Reading a minibinder's interface with a MarR-type domain

The starting design is an 83-residue minibinder that rests its first and third helices against an HTH marR-type domain-containing protein from unclassified Blastocatellia. All structures and effects on binding described here are computed by a model, and none is measured.

Target sequence: MSLAERSKPQDGDIYSQLTSARSYLRKVDDFYARAAAEHNTTLEHYQVLLAVHCLSEHPLPLRILAEHLVRDRTATGQLCRRMEQLGLLTLTYESNSHRPQLLASLSERGAEVLQTITQAGLGKRDDYLRSLSPDKRSYLAEAVRFSWLEGLELGSDQSRQKKPANHR

Starting design: LTERQIREIVANRAEYINLLAETMEAQGASPETIREFRRQARRELRRLERELRRNRDASREEIRRMNDEFDDDVEARAAALMQ

Backbone model:
Amino acid sequence: MSLAERSKPQDGDIYSQLTSARSYLRKVDDFYARAAAEHNTTLEHYQVLLAVHCLSEHPLPLRILAEHLVRDRTATGQLCRRMEQLGLLTLTYESNSHRPQLLASLSERGAEVLQTITQAGLGKRDDYLRSLSPDKRSYLAEAVRFSWLEGLELGSDQSRQKKPANHR
Amino acid sequence: LTERQIREIVANRAEYINLLAETMEAQGASPETIREFRRQARRELRRLERELRRNRDASREEIRRMNDEFDDDVEARAAALMQ
Repeated sequence: MSLAERSKPQDGDIYSQLTSARSYLRKVDDFYARAAAEHNTTLEHYQVLLAVHCLSEHPLPLRILAEHLVRDRTATGQLCRRMEQLGLLTLTYESNSHRPQLLASLSERGAEVLQTITQAGLGKRDDYLRSLSPDKRSYLAEAVRFSWLEGLELGSDQSRQKKPANHR
Repeated sequence: LTERQIREIVANRAEYINLLAETMEAQGASPETIREFRRQARRELRRLERELRRNRDASREEIRRMNDEFDDDVEARAAALMQ
């Protein structure tokens, strides 16, 4: 029996890997969205808190935040003002520098919310992963690696996920 | 570039001018400084609107650069006025 006669995708099937990785990304977003909702906020707010905490400049320029979020600077500014009104961020304007700009920093409450949602979201992710068989977890890990890391040209061997799935 | 897209870009920048002015006020800018900032920033916004209308077939990347240049310029103008 040829591989073309099998009814199911196999390891290395590019189409199956792409759709599995996308589905997992959506599940991860849902884990954090549910965690955020449990704490009276949103995934969108969580993503801002995480970026403000993790990116190298502190306080964080709105310009850099908008680039990271892949959003317009003005839309990012409106989002940050709403979050400031909720007590999650502090916006300041740095006028006395060679690069005057709006800056965002976490409030104490924002930092607490960030930590709480991160712990809850990771918990939901870990519970999901534990519910999978070892074979399913391994397949998912390979699908994520292929979908997001393939083509980086970092000297890694990606032979298992190298071939397109079209001839399968 | 549609008329609706241009209107959206302009409206968002009007709100960004408000955000900057409110932040400047919270940090001690005088009413005179705020009025002058708004005057200058609104003049630059009208210039951006004209440029967008002249460049309706500009690429997405060119439009992004035009918008970023506006955003940078009004931030710099706010700083100059707070001196």

On the binder's first helix, Arg13 forms a salt bridge with target Asp72, while Tyr16, Leu19, Leu20 and Thr23 cover a surface running from target Arg73 to Tyr93 and Leu102. On its third helix, Asp68, Asp71, Asp72 and Glu75 surround target Arg73, and Ala78, Ala79 and Met82 lie near target Tyr93. Each trial edits the reference, the best binder so far, which is initially the starting design.

Trial 1. What does p.Arg13Pro/p.Ala78Ser do? Prediction: it is expected to hurt badly. In the reference, Arg13 pairs with target Asp72 and Ala78 rests on target Tyr93; the variant has no reliable placement. Proline may disrupt the first helix, though serine's polarity could also contribute.

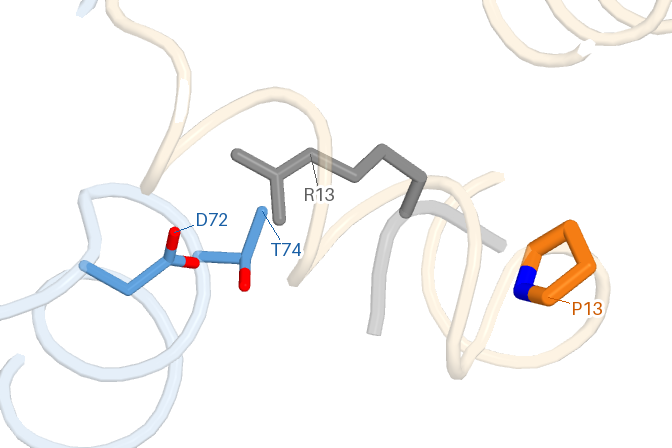
p.Arg13Pro, overlaid on the reference pose near target Asp72 and Thr74, with the old side chain gray, the new one orange and target residues blue. Dashes in these pictures mark polar contacts in a single prediction; the discussion ignores those that don't recur across predictions.

Trial 2. How does p.Arg13His/p.Glu15Thr compare? Prediction: binding should stay about the same, and the reference stands. His13 gives up the salt bridge and only grazes target Thr74. Thr15 settles against target Gln78, which glutamate merely brushed, and hydrogen bonds to target Arg81 appear elsewhere. The bridge may be dispensable, or these gains may offset it.

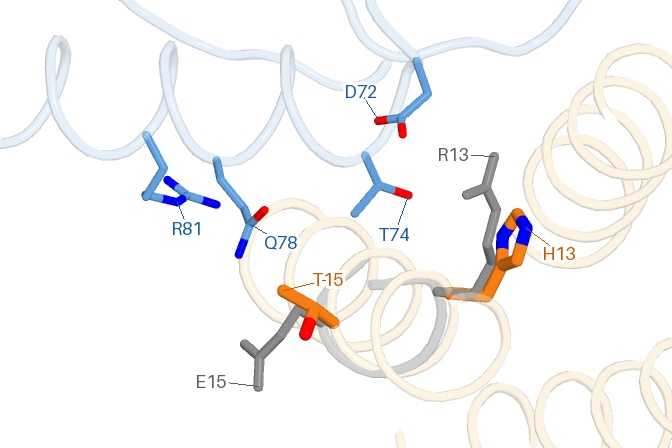
p.Arg13His/p.Glu15Thr beside target Asp72, Thr74, Gln78 and Arg81.

Trial 3. What follows from p.Arg13Met/p.Tyr16Asn/p.Leu19Ile? Prediction: the edits are predicted to weaken binding greatly, leaving no dependable pose. Besides removing Arg13's charge, they replace Tyr16, which covers target Arg73, Thr74 and Leu102, and Leu19, which covers target Gly77 and Arg81. Losing the broad aromatic ring is a plausible cause, but is not tested alone.

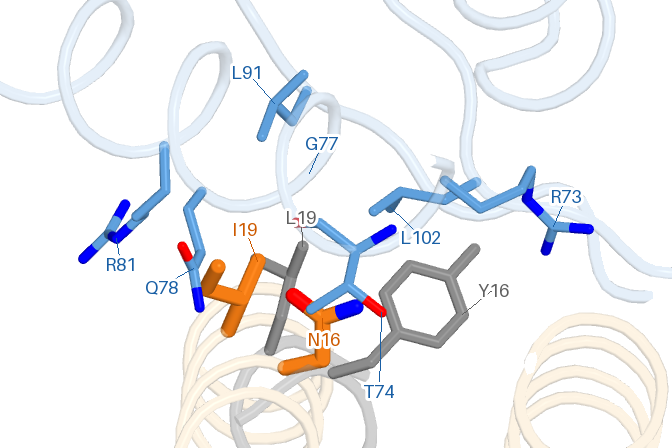
p.Leu19Ile and p.Tyr16Asn among target Arg73, Thr74, Gly77, Arg81 and Leu102.

Trial 4. What about p.Asp71Glu/p.Glu75Phe/p.Ala79Leu on the third helix? Prediction: much weaker binding is expected. The model can no longer place the binder confidently. Asp71 and Glu75 both pair with target Arg73, and Ala79 nestles against target Ser95 and Pro100, so lost charge at 75 and added bulk are both suspects.

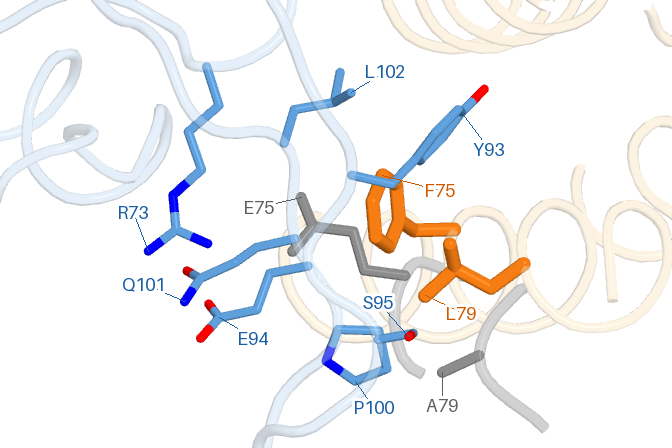
p.Glu75Phe and p.Ala79Leu near target Arg73, Tyr93, Ser95 and Pro100.

Trial 5. Does p.Ala26Ser matter? Prediction: it is predicted to strengthen binding, and becomes the reference. Neither alanine nor serine holds a steady contact from this first-helix position here, so the contacts leave the gain unexplained.

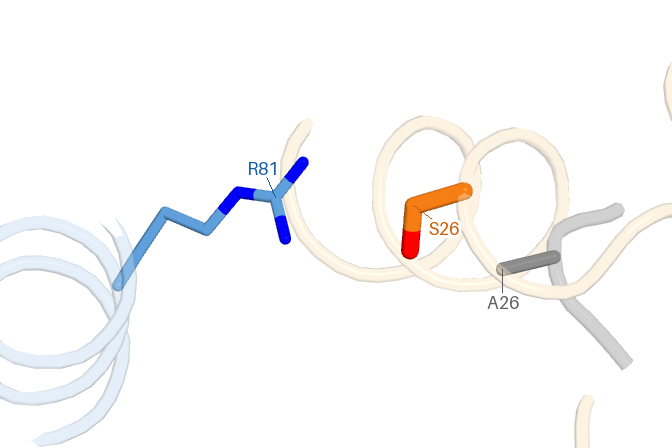
p.Ala26Ser near target Arg81.

Trial 6. What comes of p.Leu20Ile/p.Glu22Asn/p.Gln27Leu? Prediction: this set is expected to hurt severely. In the reference, Leu20 lies against target Tyr93, Glu22 now only skims target Arg81, and Gln27 hydrogen-bonds to the backbone of target Leu91. Leucine's side chain cannot make that bond, but without a trustworthy pose the blame cannot be assigned.

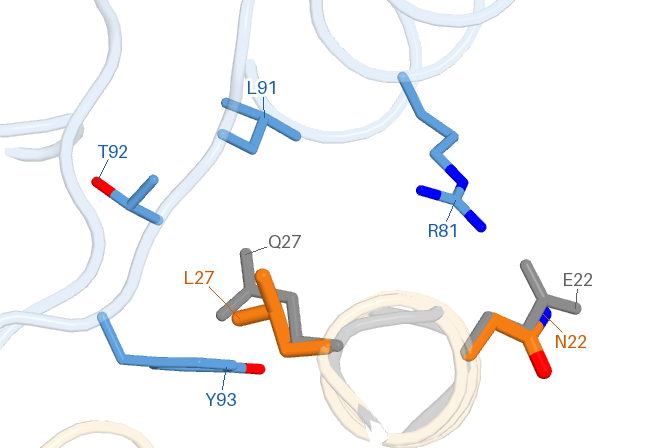
p.Gln27Leu and p.Glu22Asn, overlaid on the reference pose near target Arg81, Leu91 and Tyr93.

Trial 7. How does the binder respond to p.Thr23Asp/p.Asp72Gln? Prediction: modelled binding weakens sharply, and no convincing complex forms. One edit puts a charge where Thr23 meets target Tyr93; the other removes the charge that pairs binder Asp72 with target Arg73 and Arg99. Either could be costly.

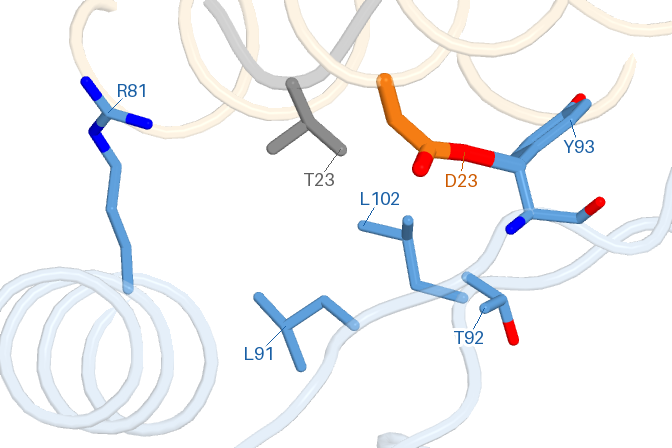
p.Thr23Asp beside target Arg81, Leu91, Tyr93 and Leu102.

Trial 8. What is the effect of p.Arg13Val/p.Glu75Gln? Prediction: a large loss of binding is predicted. Val13 still touches target Thr74, but the bridge to target Asp72 is gone. Gln75 loses glutamate's bridge to target Arg73 and bonds to the backbone of target Gln101 instead of Leu102. The binder shifts, and its Tyr16 leaves target Arg73. Since trial 2 tolerates losing the first bridge, position 75 is the likelier cause.

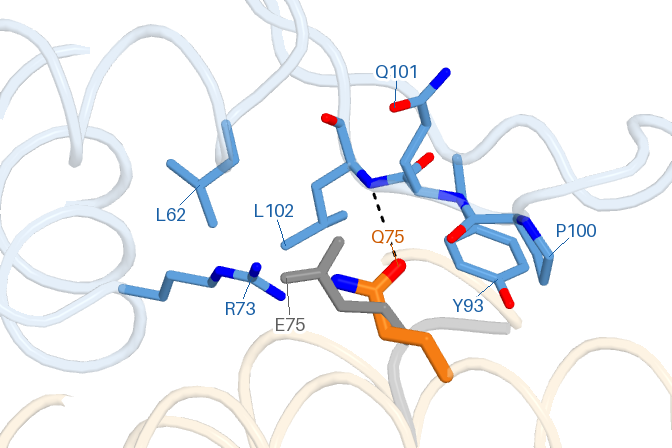
p.Glu75Gln among target Arg73, Tyr93, Gln101 and Leu102.

Trial 9. What does p.Ala78Ile do by itself? Prediction: it is expected to hurt greatly. Alanine sits directly against target Tyr93, whereas with isoleucine the model finds no secure fit. The space probably cannot take a larger, branched side chain, even a hydrophobic one.

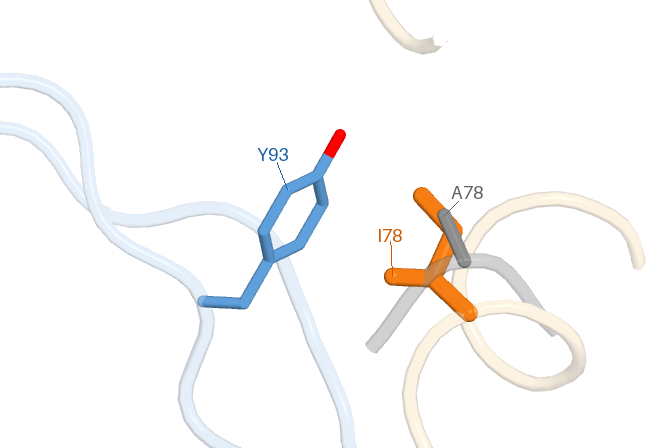
p.Ala78Ile, overlaid on the reference pose beside target Tyr93.

Trial 10. Where does p.Leu19Glu/p.Asp71Met lead? Prediction: binding is predicted to weaken drastically, with the pose left uncertain. Leu19 lies across target Gly77 and Arg81, and Asp71 pairs with target Arg73. Glutamate may be a poor cover for a glycine surface despite the nearby arginine, although the methionine's share is unknown.

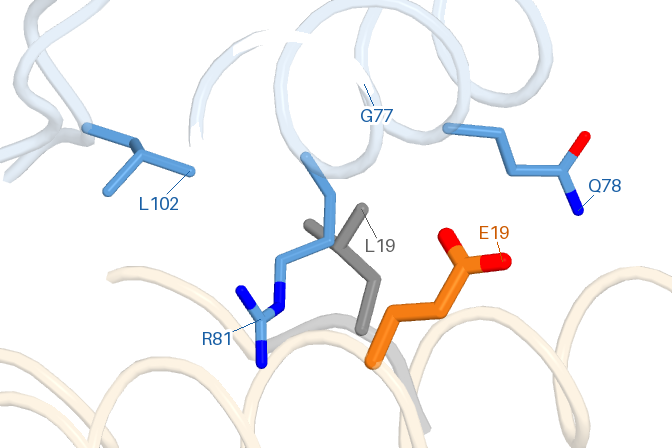
p.Leu19Glu near target Gly77, Gln78, Arg81 and Leu102.

Trial 11. How does p.Gln27Arg/p.Asp71Ser fare? Prediction: the pair is expected to help, and both edits enter the reference. Arg27 trades the bond to target Leu91 for glancing contacts with target Glu84 and the Thr90 to Thr92 strand. Ser71 still touches target Arg73, without a salt bridge. Meanwhile, binder Asn12 gains hydrogen bonds to target Asp72 and Thr74, which may explain the gain. Neither edit earns the credit alone, but the charge at 71 appears optional.

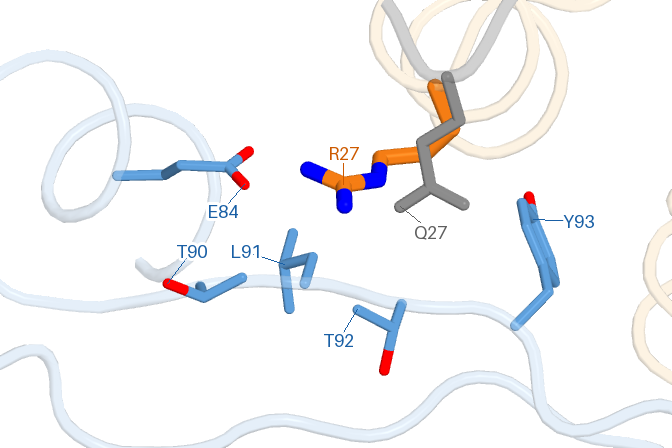
p.Gln27Arg beside target Glu84 and the strand from Thr90 to Tyr93.

Trial 12. What happens with p.Arg27Thr/p.Ala76Phe/p.Ala78Ile? Prediction: far weaker binding is expected. No credible pose remains. Arg27 and Ala76 touch the target only lightly in the reference, the latter at target Pro100. Ile78 beside target Tyr93 is very damaging alone in trial 9, so little can be inferred about its companions.

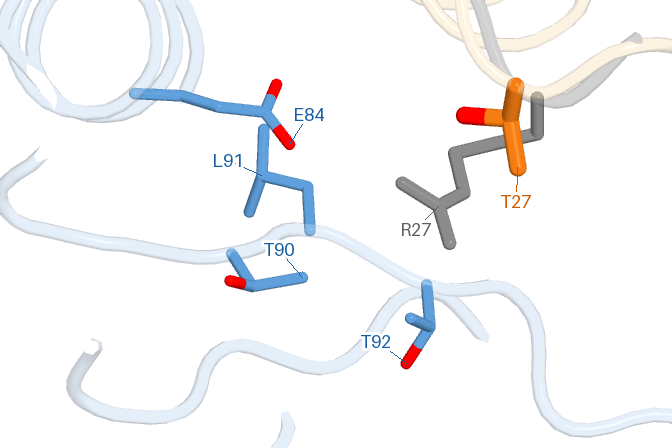
p.Arg27Thr, overlaid on the reference pose near target Glu84, Thr90, Leu91 and Thr92.

Trial 13. And p.Thr23Arg/p.Ser26Asn? Prediction: these edits are predicted to weaken binding substantially, and the binder's placement becomes unreliable. Thr23 rests on target Tyr93, and in this reference Ser26 hydrogen-bonds to target Arg81. A long, charged arginine may crowd the first contact, while asparagine may disturb the second.

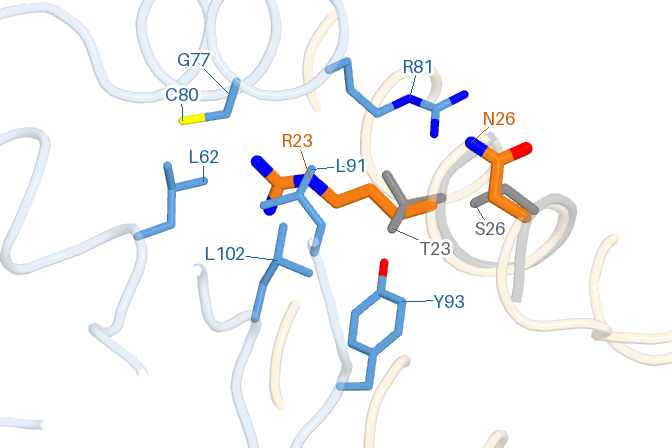
p.Thr23Arg/p.Ser26Asn, overlaid on the reference pose near target Arg81, Leu91 and Tyr93.

Trial 14. What does p.Arg13Lys/p.Glu15Arg/p.Glu75Arg bring? Prediction: it is expected to hurt heavily, yielding no well-defined complex. Lysine preserves the charge facing target Asp72, and Glu15 has only faint contacts to lose. Glu75, however, binds target Arg73 and the backbone of Leu102, so reversing its charge probably turns attraction into repulsion.

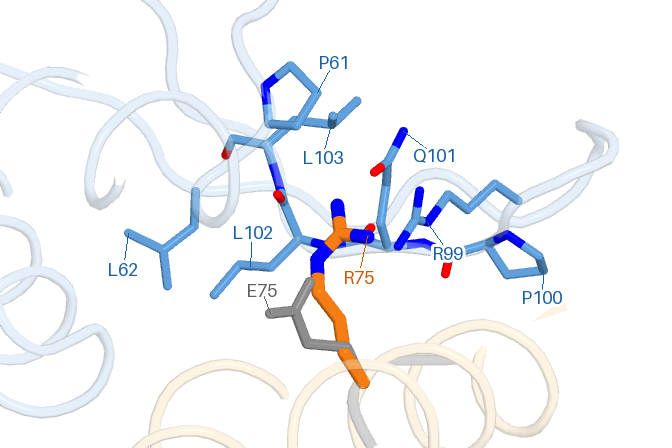
p.Glu75Arg, overlaid on the reference pose near target Leu62, Arg99, Gln101 and Leu102.

Trial 15. How much does p.Asp72Asn change? Prediction: modelled binding weakens a great deal. The binder's aspartate forms salt bridges with target Arg73 and Arg99, while asparagine keeps just a hydrogen bond to Arg73. Their shapes are nearly identical, which points to charge as the requirement and fits trial 7.

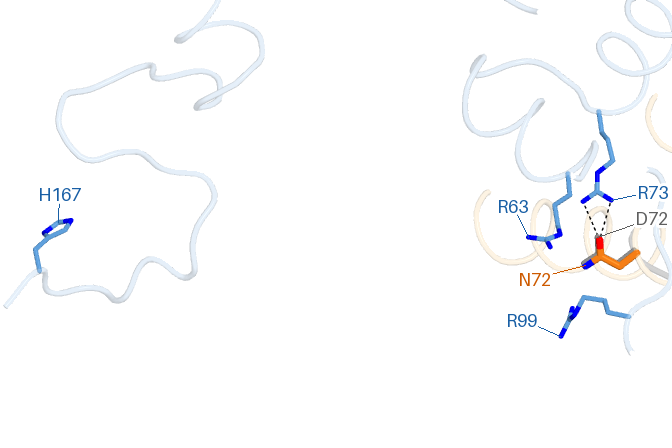
p.Asp72Asn near target Arg63, Arg73 and Arg99.

Trial 16. What results from p.Leu1Met/p.Arg13Lys/p.Thr23Val? Prediction: the combination is predicted to strengthen binding, and all three edits are carried forward. Position 1 has no steady target contact before or after. Lys13 loses the bridge to target Asp72 and only brushes Thr74. Val23 swaps threonine's hydroxyl for a methyl and contacts target Leu91 as well as Tyr93. That nonpolar fit is a plausible source of the gain, though it is not isolated.

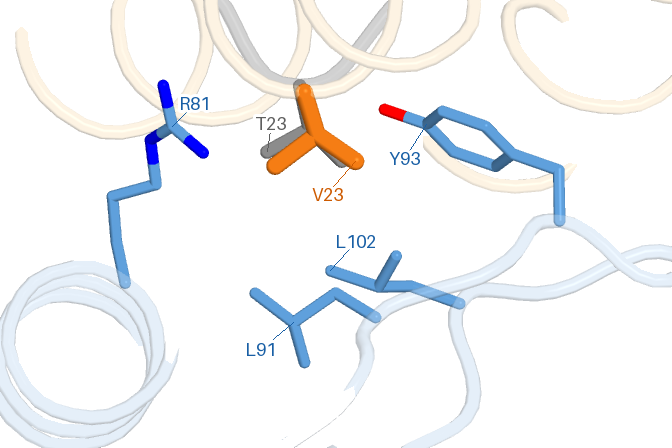
p.Thr23Val among target Arg81, Leu91, Tyr93 and Leu102.

Trial 17. What does p.Tyr16Glu/p.Glu75Arg/p.Ala76Ser do to the interface? Prediction: it is expected to hurt badly, with no confident docking. The edits remove the ring covering target Leu62, Arg73 and Thr74, reverse a charge facing target Arg73, and add a hydroxyl beside target Pro100. The first two echo trials 3 and 14, but their effects cannot be separated.

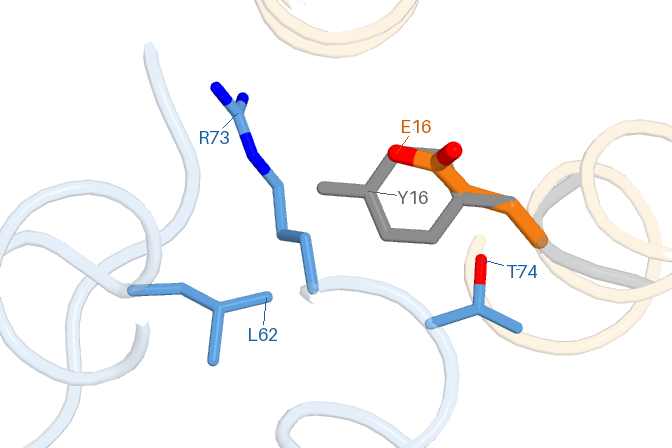
p.Tyr16Glu, overlaid on the reference pose near target Leu62, Arg73 and Thr74.

The best design comes from trial 16 and carries p.Leu1Met/p.Arg13Lys/p.Thr23Val/p.Ala26Ser/p.Gln27Arg/p.Asp71Ser. It has a confidently modelled interface and is predicted to bind far better than the starting design.

Final design: MTERQIREIVANKAEYINLLAEVMESRGASPETIREFRRQARRELRRLERELRRNRDASREEIRRMNDEFSDDVEARAAALMQ

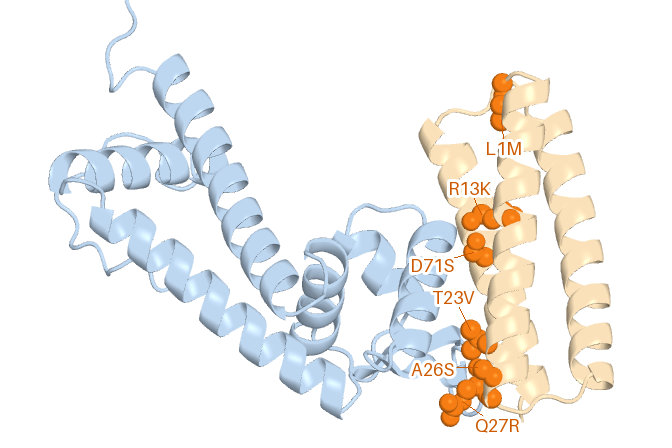
The final complex, with the target pale blue, the binder pale orange and side chains that differ from the start as orange spheres.

The predictions favor a binder that meets target Arg73 and Arg99 with negative charge. Binder Asp72 has the clearest support, Glu75 is implicated by several combined edits, and Asp68 completes the cluster, though it is never varied. Position 71 can be serine, and position 13 need not form a salt bridge.

They also favor close, largely nonpolar packing: binder Tyr16 over target Leu62, Arg73 and Thr74, Leu19 over target Gly77 and Arg81, and Leu20, Val23 and small alanines at 78 and 79 around target Tyr93. At the edges, binder Asn12 supplies hydrogen bonds, Ser26 is preferred to alanine, and Arg27 is accommodated. The clearest things to avoid are a neutral amide at binder position 72 and branched bulk at 78. On the weaker evidence of combined edits, the predictions also disfavor losing the acid at 75, proline at 13, and charged side chains at 16, 19 or 23.